# Side-chain recognition in a minibinder for a fish cystatin

The target is a cystatin domain-containing protein from Leuciscidae.

Target sequence: MTTEKQMPGGWSTEKPVTDEVENMCIKVANQAGVHFDVFIPKTYRHQTVAGRNFLVKVKVAEDDKYLHAMIFQAPSEGGKLTVKGVQYPKSNKDPLVPF

Starting binder sequence: SEEELEELSEEDKQVMQIMMQIIFILRAERFQELMRKGGKVSKEELLKEEEHMERFIARLKRFLERNGPSEQVEENIEEMERNLEALKALREAQ

Predicted complex (target, then binder):
């Protein structure tokens, strides 16, 4: 079992999405008012700052087409979600790198 | 929603434009697939895609109204409108 090593302000290793992260992605897409026919969050990395940053790999087509999304969750209990950036096109093999 | 768009920063507007461009590309690819299948596509499947295109076209037009002209968004609308007409023609030929 490999223990994830995190420095203050560091990014976690890549992990499969949890229900929480998947729901965040769905909320963000809904807030943006956009509809994807294929929208399958796969993996993510997170960073604890004042709030939380999530870097998520999302499958958006049947073939090898992904996007990488940077989502910030504010530190308040309401946890307002903001999309900080999106990279597209990406393939499944592209590393999930903070941007 | 469009109320949320009215409150967006310039950075948030840029992210929204990127998201809309990604959706446009994916819809154009879906359109090409449907046209390739032709008569094998059901009327129901065609109607569903037409509805999605109509809603997205409306969203792009509202984006232009609120944020000013964009040649890229305008070109995307024109292409989607042509594609929508082609889907309707395919459905009516069924």
């Amino acid at each position: 079992m490999t223990t994830e090593k995190q420095m203050p302000g560091g990014w976690s290793t890549e992990k499969p999405v949890t229900d929480e992260v998947e729901n965040m992605c769905i909320k963000v897409a809904n807030q943006a008012g956009v509809h994807f026919d294929v929208f399958i969050p796969k993996t993510y990395r997170h960073q604890t700052v004042a709030g939380r940053n999530f870097l998520v790999k999302v499958k958006v087509a049947e073939d090898d087409k992904y996007l990488h999304a940077m989502i910030f969750q504010a530190p308040s209990e309401g946890g307002k979600l903001t999309v900080k950036g999106v990279q597209y096109p990406k393939s499944n093999k592209d590393p999930l790198v903070p941007f | 929603s469009e109320e949320e768009l009215e409150e967006l920063s310039e950075e948030d507007k840029q992210v929204m434009q990127i998201m809309m461009q990604i959706i446009f590309i994916l819809r154009a690819e879906r359109f090409q697939e449907l046209m390739r299948k032709g008569g094998k596509v059901s009327k129901e499947e065609l109607l569903k895609e037409e509805e999605h295109m109509e809603r997205f076209i409306a969203r792009l037009k509202r984006f232009l109204e609120r944020n000013g002209p964009s040649e890229q968004v305008e070109e995307n609308i024109e292409e989607m409108e042509r594609n929508l007409e082609a889907l309707k023609a395919l459905r009516e030929a069924q």

All structures and effects on binding described here come from computational prediction, not from experiment.

## Round 1: E29K

Were the binder to take on E29K, the predicted result would be weaker binding. The edit reverses a charge in the binder's second helix. Neither version settles reliably on the target, so no contact can explain the difference. The starting design remains the baseline.

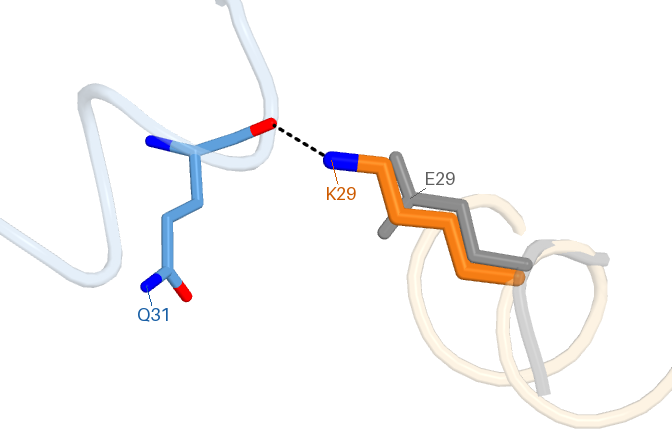
E29K near target Q31, with the old binder overlaid on the new pose; close-ups show the old side chain in gray, the new one in orange and target residues in blue. These views use one predicted model apiece and draw its polar contacts as dashes; the discussion ignores those that don't recur across predictions.

## Round 2: R59Q

R59Q is evaluated for its effect on binding, and the prediction is favorable. With glutamine at this third-helix position, the binder finds a well-defined placement. Its Q59 hydrogen-bonds to the backbone of target G33 and rests against target V34. A neutral amide, shorter than arginine, plausibly suits the exposed backbone of this loop. The edit enters the baseline.

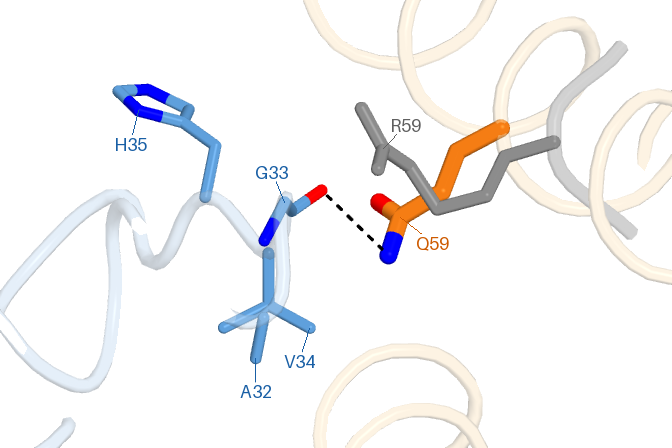
R59Q beside target A32, G33, V34 and H35.

## Round 3: Q59P

With Q59P, the binder is predicted to hold less tightly than the baseline. The contacts with target G33 and V34 give way to an uncertain placement. Proline cannot donate a hydrogen bond and tends to distort helices, and either property could be responsible. Glutamine stays.

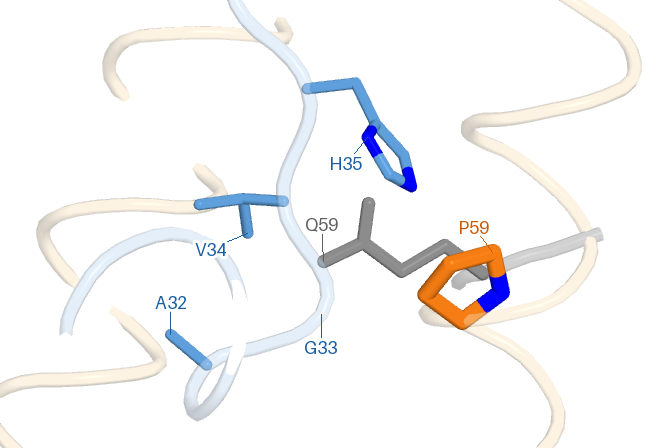
Q59P with target residues A32 through H35.

## Round 4: E29Q

Adopting E29Q would bring a large predicted loss of binding. In the baseline, binder E29 forms a salt bridge with K65 in a target loop. Glutamine keeps nearly the same shape without the charge, yet the complex is no longer well defined. This suggests that the charge pairing helps position the binder. The edit is dropped.

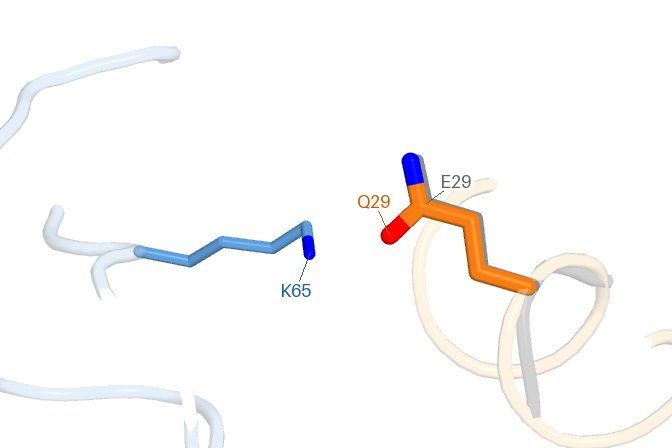
E29Q and target K65, with the variant overlaid on the earlier design's pose.

## Round 5: L26M

For L26M, the computed call is unfavorable. Binder L26, in the second helix, lies against target F36 and V60, and with methionine the binder has no dependable placement. Both side chains are hydrophobic, but branched leucine may fill this patch better than a longer, more flexible chain. Leucine is retained.

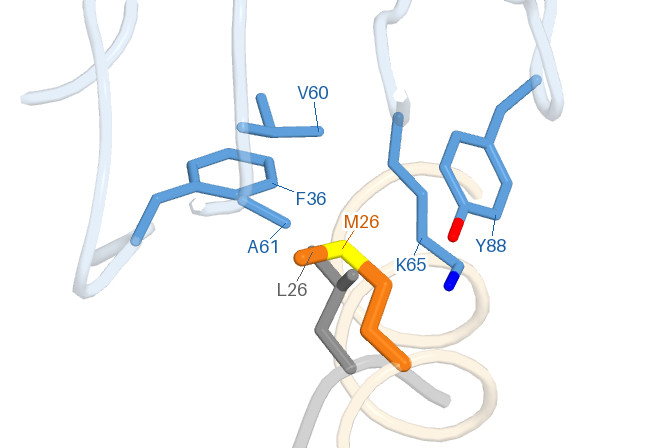
L26M among target F36, V60, K65 and Y88.

## Round 6: M19L, E29T and Q59D

A binder carrying M19L, E29T and Q59D is expected to bind far more loosely than the baseline. Binder M19, in the second helix, had touched target V34, F36 and V86, while E29 paired with target K65 and Q59 bonded to the backbone of target G33. The variant has no reliable binding arrangement. Losing the acid at 29 is a plausible contributor, given round 4, but the effects cannot be separated. None of the edits is kept.

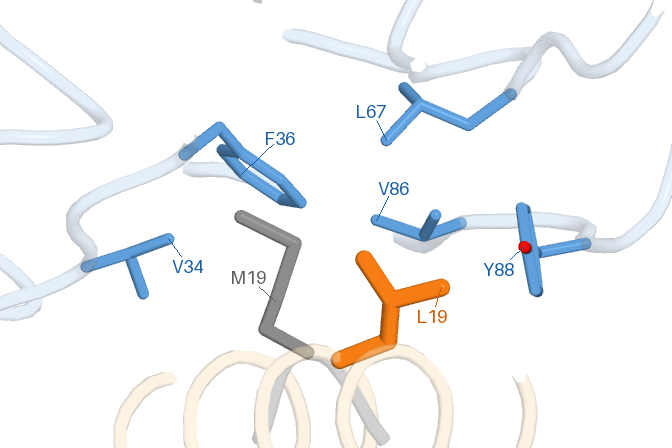
M19L near target V34, F36, L67, V86 and Y88.

## Round 7: V15S

Introducing V15S would improve binding, according to the prediction. Binder V15, early in the second helix, simply leans on V83 in a target strand. Serine keeps that contact and adds a hydrogen bond to the V83 backbone, while binder R55 comes to rest against target H35. A small hydroxyl can satisfy exposed strand backbone as valine cannot, which may explain the gain. S15 joins the baseline.

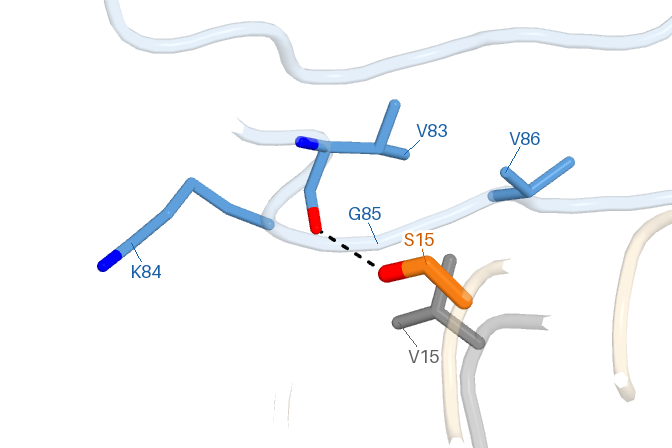
V15S beside target V83, K84, G85 and V86.

## Round 8: E7N, E29G and Q59R

E7N, E29G and Q59R are evaluated together, and the predicted effect is strongly unfavorable. Binder E7 sits in a loop with no lasting target contact. The other edits remove the salt bridge to target K65 and restore arginine where glutamine lay against target G33 and V34. The binder's placement becomes uncertain. Earlier rounds cast suspicion on those two edits, without showing their shares here. The baseline stands.

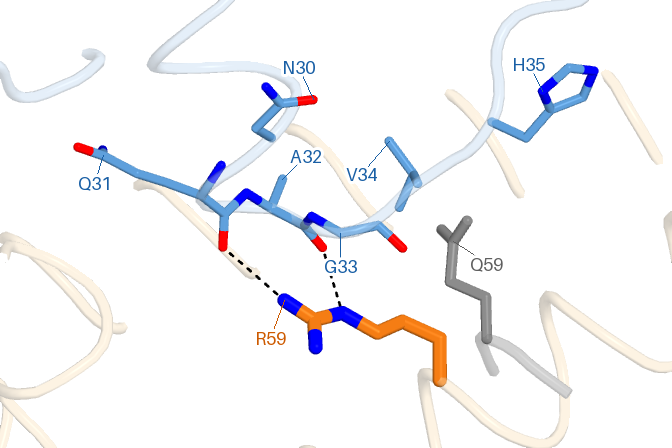
Q59R beside target residues N30 through H35.

## Round 9: R27F

The R27F variant is predicted to be a looser binder than the baseline. Binder R27, in the second helix, forms a salt bridge with D37 in a target loop, whereas phenylalanine finds no steady partner. Binder H52 also loses contact with target D37, and binder R55 with target H35. An aromatic ring appears to be a poor replacement for a positive charge facing this acid. Arginine stays.

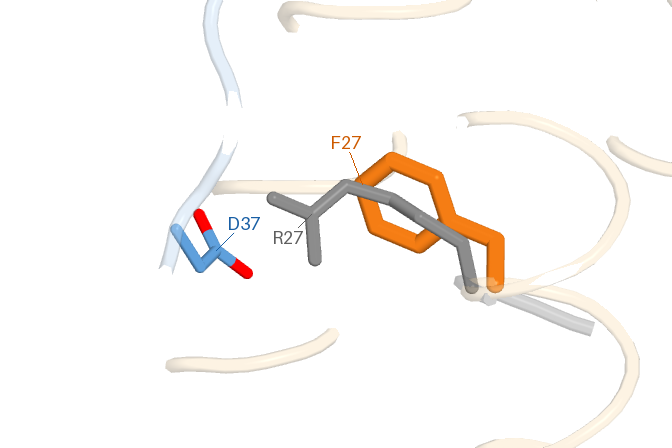
R27F and target D37.

## Round 10: I23R

Were the binder to take on I23R, predicted binding would weaken. Its I23, midway along the second helix, nestles against target V34 and F36. With arginine, no convincing complex emerges, probably because a long, charged side chain is costly to bury against these nonpolar groups. The edit is set aside.

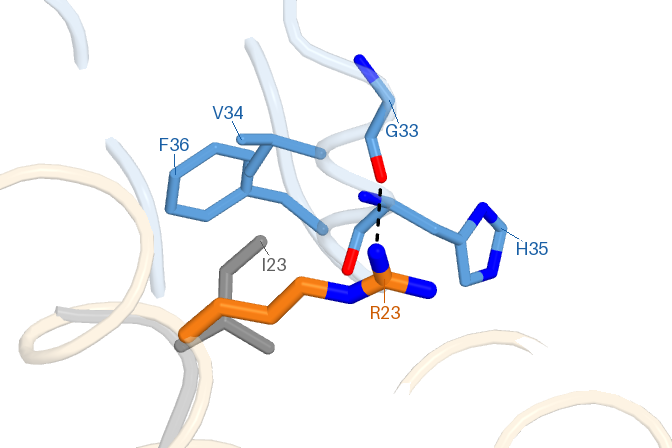
I23R with target G33, V34, H35 and F36.

## Round 11: I18L

The computed call on I18L is neutral. Isoleucine and leucine at this second-helix position both touch V86 in the target strand. They have the same size and similar hydrophobicity, and the site seems indifferent to where the chain branches. The baseline keeps I18.

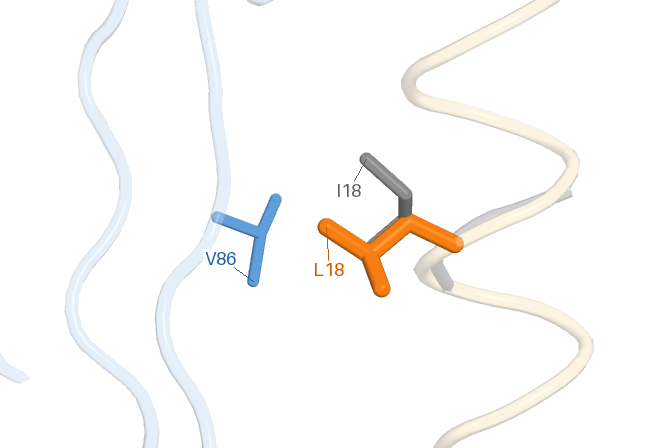
I18L next to target V86.

## Round 12: D12E

With D12E, the binder is expected to hold far more tightly than the baseline. Binder D12, near the start of the second helix, only grazes target T82, while the longer glutamate reaches K80 in a target loop. Their charges are complementary, although the model shows close contact without a salt bridge.

The rest of the interface shifts too. Binder S15 gains contact with target T82, and binder I18 with target V83 and G85. Binder I22 leaves target Y88, and binder H52 loses its hydrogen bond and contact with target D37. Better seating along the strand may outweigh those losses. E12 is carried forward.

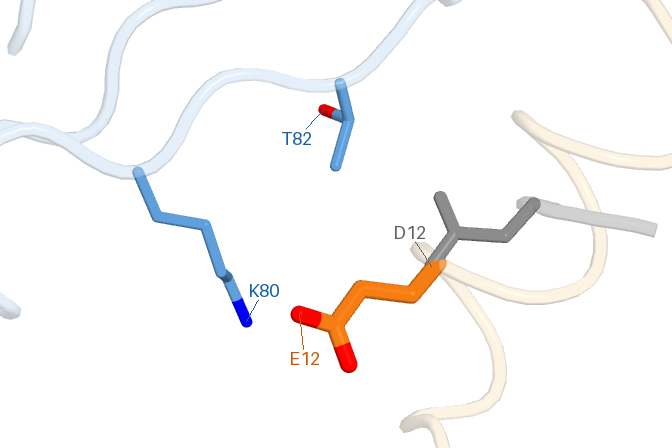
D12E near target K80 and T82.

## Round 13: R27K

Making the R27K edit would cause a large predicted loss of binding. Lysine preserves the salt bridge with target D37, and binder H52 even regains a hydrogen bond to that residue, so the contacts do not explain the result. Together with round 9, it suggests a preference for arginine that goes beyond charge. R27 remains.

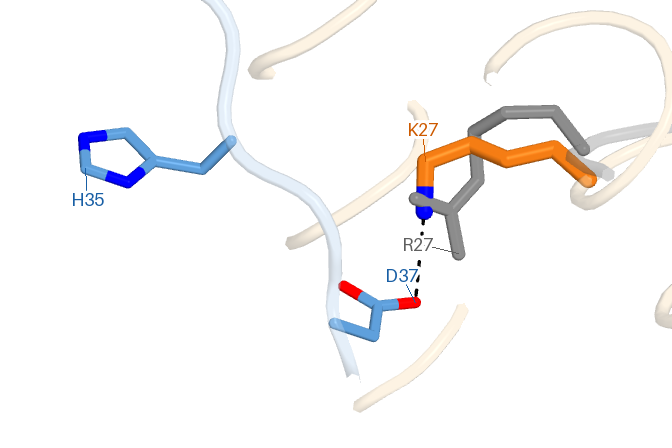
R27K with target H35 and D37.

## Round 14: I22L

I22L is evaluated next, and the prediction is unfavorable. Binder I22, in the second helix, touches target F36 and V86. Leucine keeps both and extends to target L67 and Y88, but binder L26 loses contact with target V60. The altered branching may unsettle the neighboring helical turn, so wider contact need not mean a better fit. Isoleucine is retained.

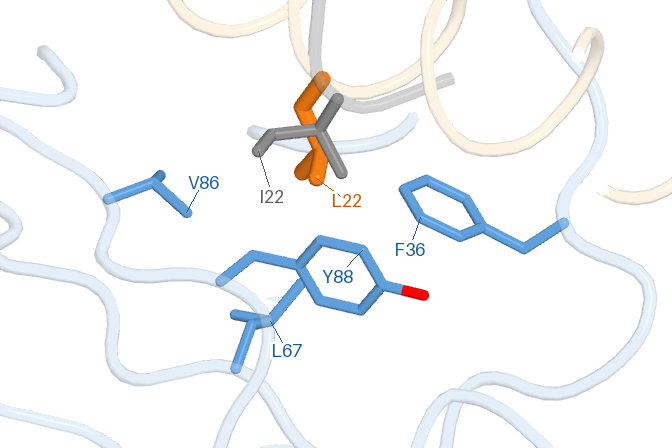
I22L among target F36, L67, V86 and Y88.

## Round 15: I18Y, M19I and I23V

Together, I18Y, M19I and I23V are predicted to give a tighter binder than the baseline. Binder Y18 keeps contact with target V83, K84 and G85, gives up V86, and adds a hydrogen bond to the K84 backbone. Binder I19 retains target A32, F36 and V83, and trades A29 and V34 for V28 in the target helix. The smaller binder V23 still meets target V34 and F36.

Elsewhere, binder I22 regains target Y88 and binder F56 settles against target V34. Binder Q59 rests on target G33 but no longer hydrogen-bonds to it. The new strand bond and the rearranged hydrophobic core could both help, but no edit can be credited alone. All three enter the baseline.

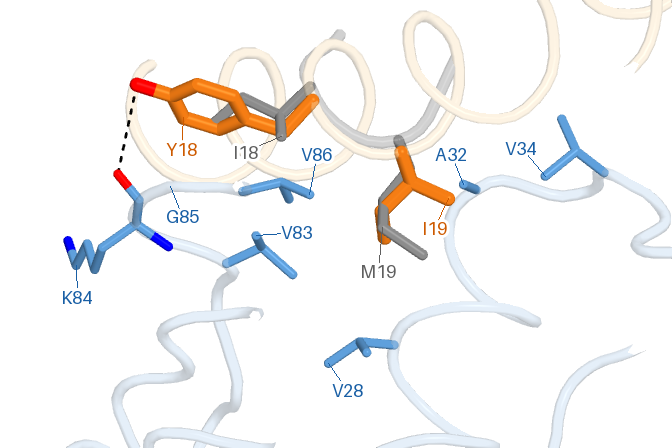
M19I and I18Y with target V28, A32, V34 and V83 through V86.

## Round 16: E29I

Were the binder to adopt E29I, the modelled result would be a loss of binding. Its E29 now pairs with target K65 and both touches and hydrogen-bonds to target Y88. Isoleucine lies against target V60, K65 and Y88 but can form neither polar bond.

Binder Y18, I19 and I22 pick up target V86, Q31 and L67, respectively, while binder M16, I19 and I22 lose target A32, F36 and Y88. The complex remains well defined, but nonpolar contact apparently cannot replace the carboxylate. E29 stays.

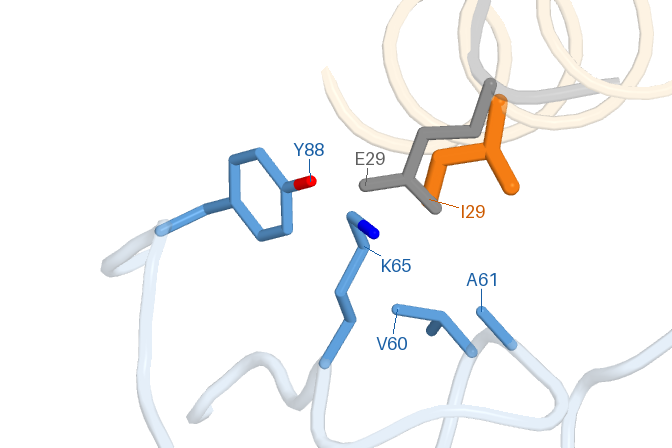
E29I near target V60, K65 and Y88, with the old binder overlaid on the new pose.

## Round 17: E12Q, S15K and L26M

For E12Q, S15K and L26M combined, the computed call is strongly unfavorable. The edits neutralize the acid beside target K80, replace the hydroxyl bonded to the backbone of target V83, and alter the side chain touching target F36, V60 and Y88. The binder can no longer be placed reliably. Only L26M has been tried alone, in round 5, and any of the three could contribute here. The baseline is unchanged.

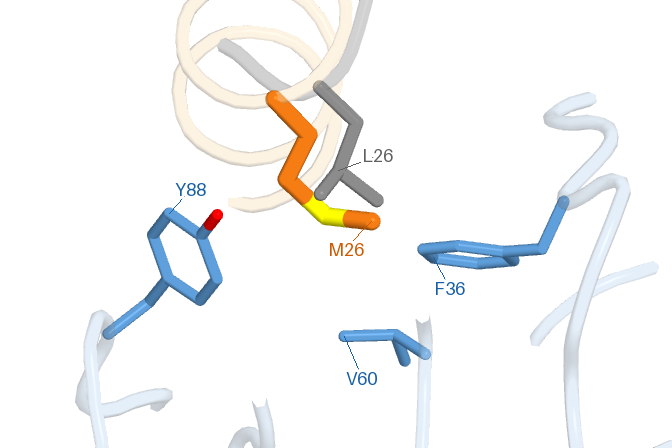
L26M with target F36, V60 and Y88.

## Round 18: E11Q, I25F and Q59I

With E11Q, I25F and Q59I, the binder is expected to be looser than the baseline. In the second helix, binder E11 brushes target T82 and K84, and Q11 brushes only T82. Binder F25 meets target Y88, as I25 did. Binder I59 touches target G33 and V34 but cannot make the hydrogen bond that Q59 now forms with the backbone of target A32.

Binder I19 exchanges target V28 and F36 for V34, binder F56 loses target V34, and binder H52 gains a hydrogen bond to target H35. The missing backbone bond and the disturbed core are plausible causes, though no edit is isolated. None is kept.

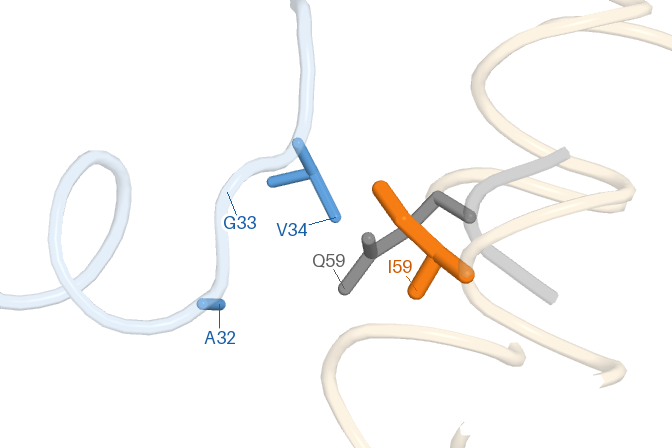
Q59I beside target A32, G33 and V34.

## The final design

The best design overall is the baseline from round 15, carrying D12E, V15S, I18Y, M19I, I23V and R59Q. It is predicted to bind far better than the starting design, through a well-defined interface.

Final binder sequence: SEEELEELSEEEKQSMQYIMQIVFILRAERFQELMRKGGKVSKEELLKEEEHMERFIAQLKRFLERNGPSEQVEENIEEMERNLEALKALREAQ

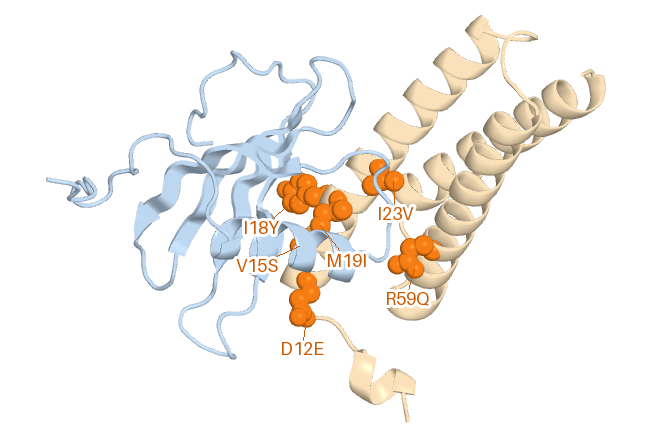
The whole final complex, with the target in pale blue, the binder in pale orange and the side chains that differ from the start as orange spheres.

## What this target wants from a binder

The predictions favor a helix with a hydrophobic center and polar anchors at either end. Binder M16, I19, I22, V23, I25 and L26 cover a surface formed by target V28, A32, V34, F36, V60, V83, V86 and Y88, supported by binder F56 from the next helix. Shape matters here, with isoleucine preferred to leucine at 22 and leucine to methionine at 26.

At one end, the favored binder residues are glutamate at 12, reaching target K80, and serine at 15, bonding to the backbone of target V83. Tyrosine at 18 bonds to the backbone of target K84, though it was only tried alongside other edits. At the other end, the predictions favor glutamate at 29 for target K65 and Y88, and arginine at 27 for target D37. On the third helix, glutamine at 59 suits the target backbone around A32 and G33.

The predictions argue against arginine in the core at 23, proline or arginine at 59, and removing the acid at 29. They also warn against assuming that a similar side chain will serve: lysine at 27 keeps the salt bridge, yet is predicted to bind far less well than arginine.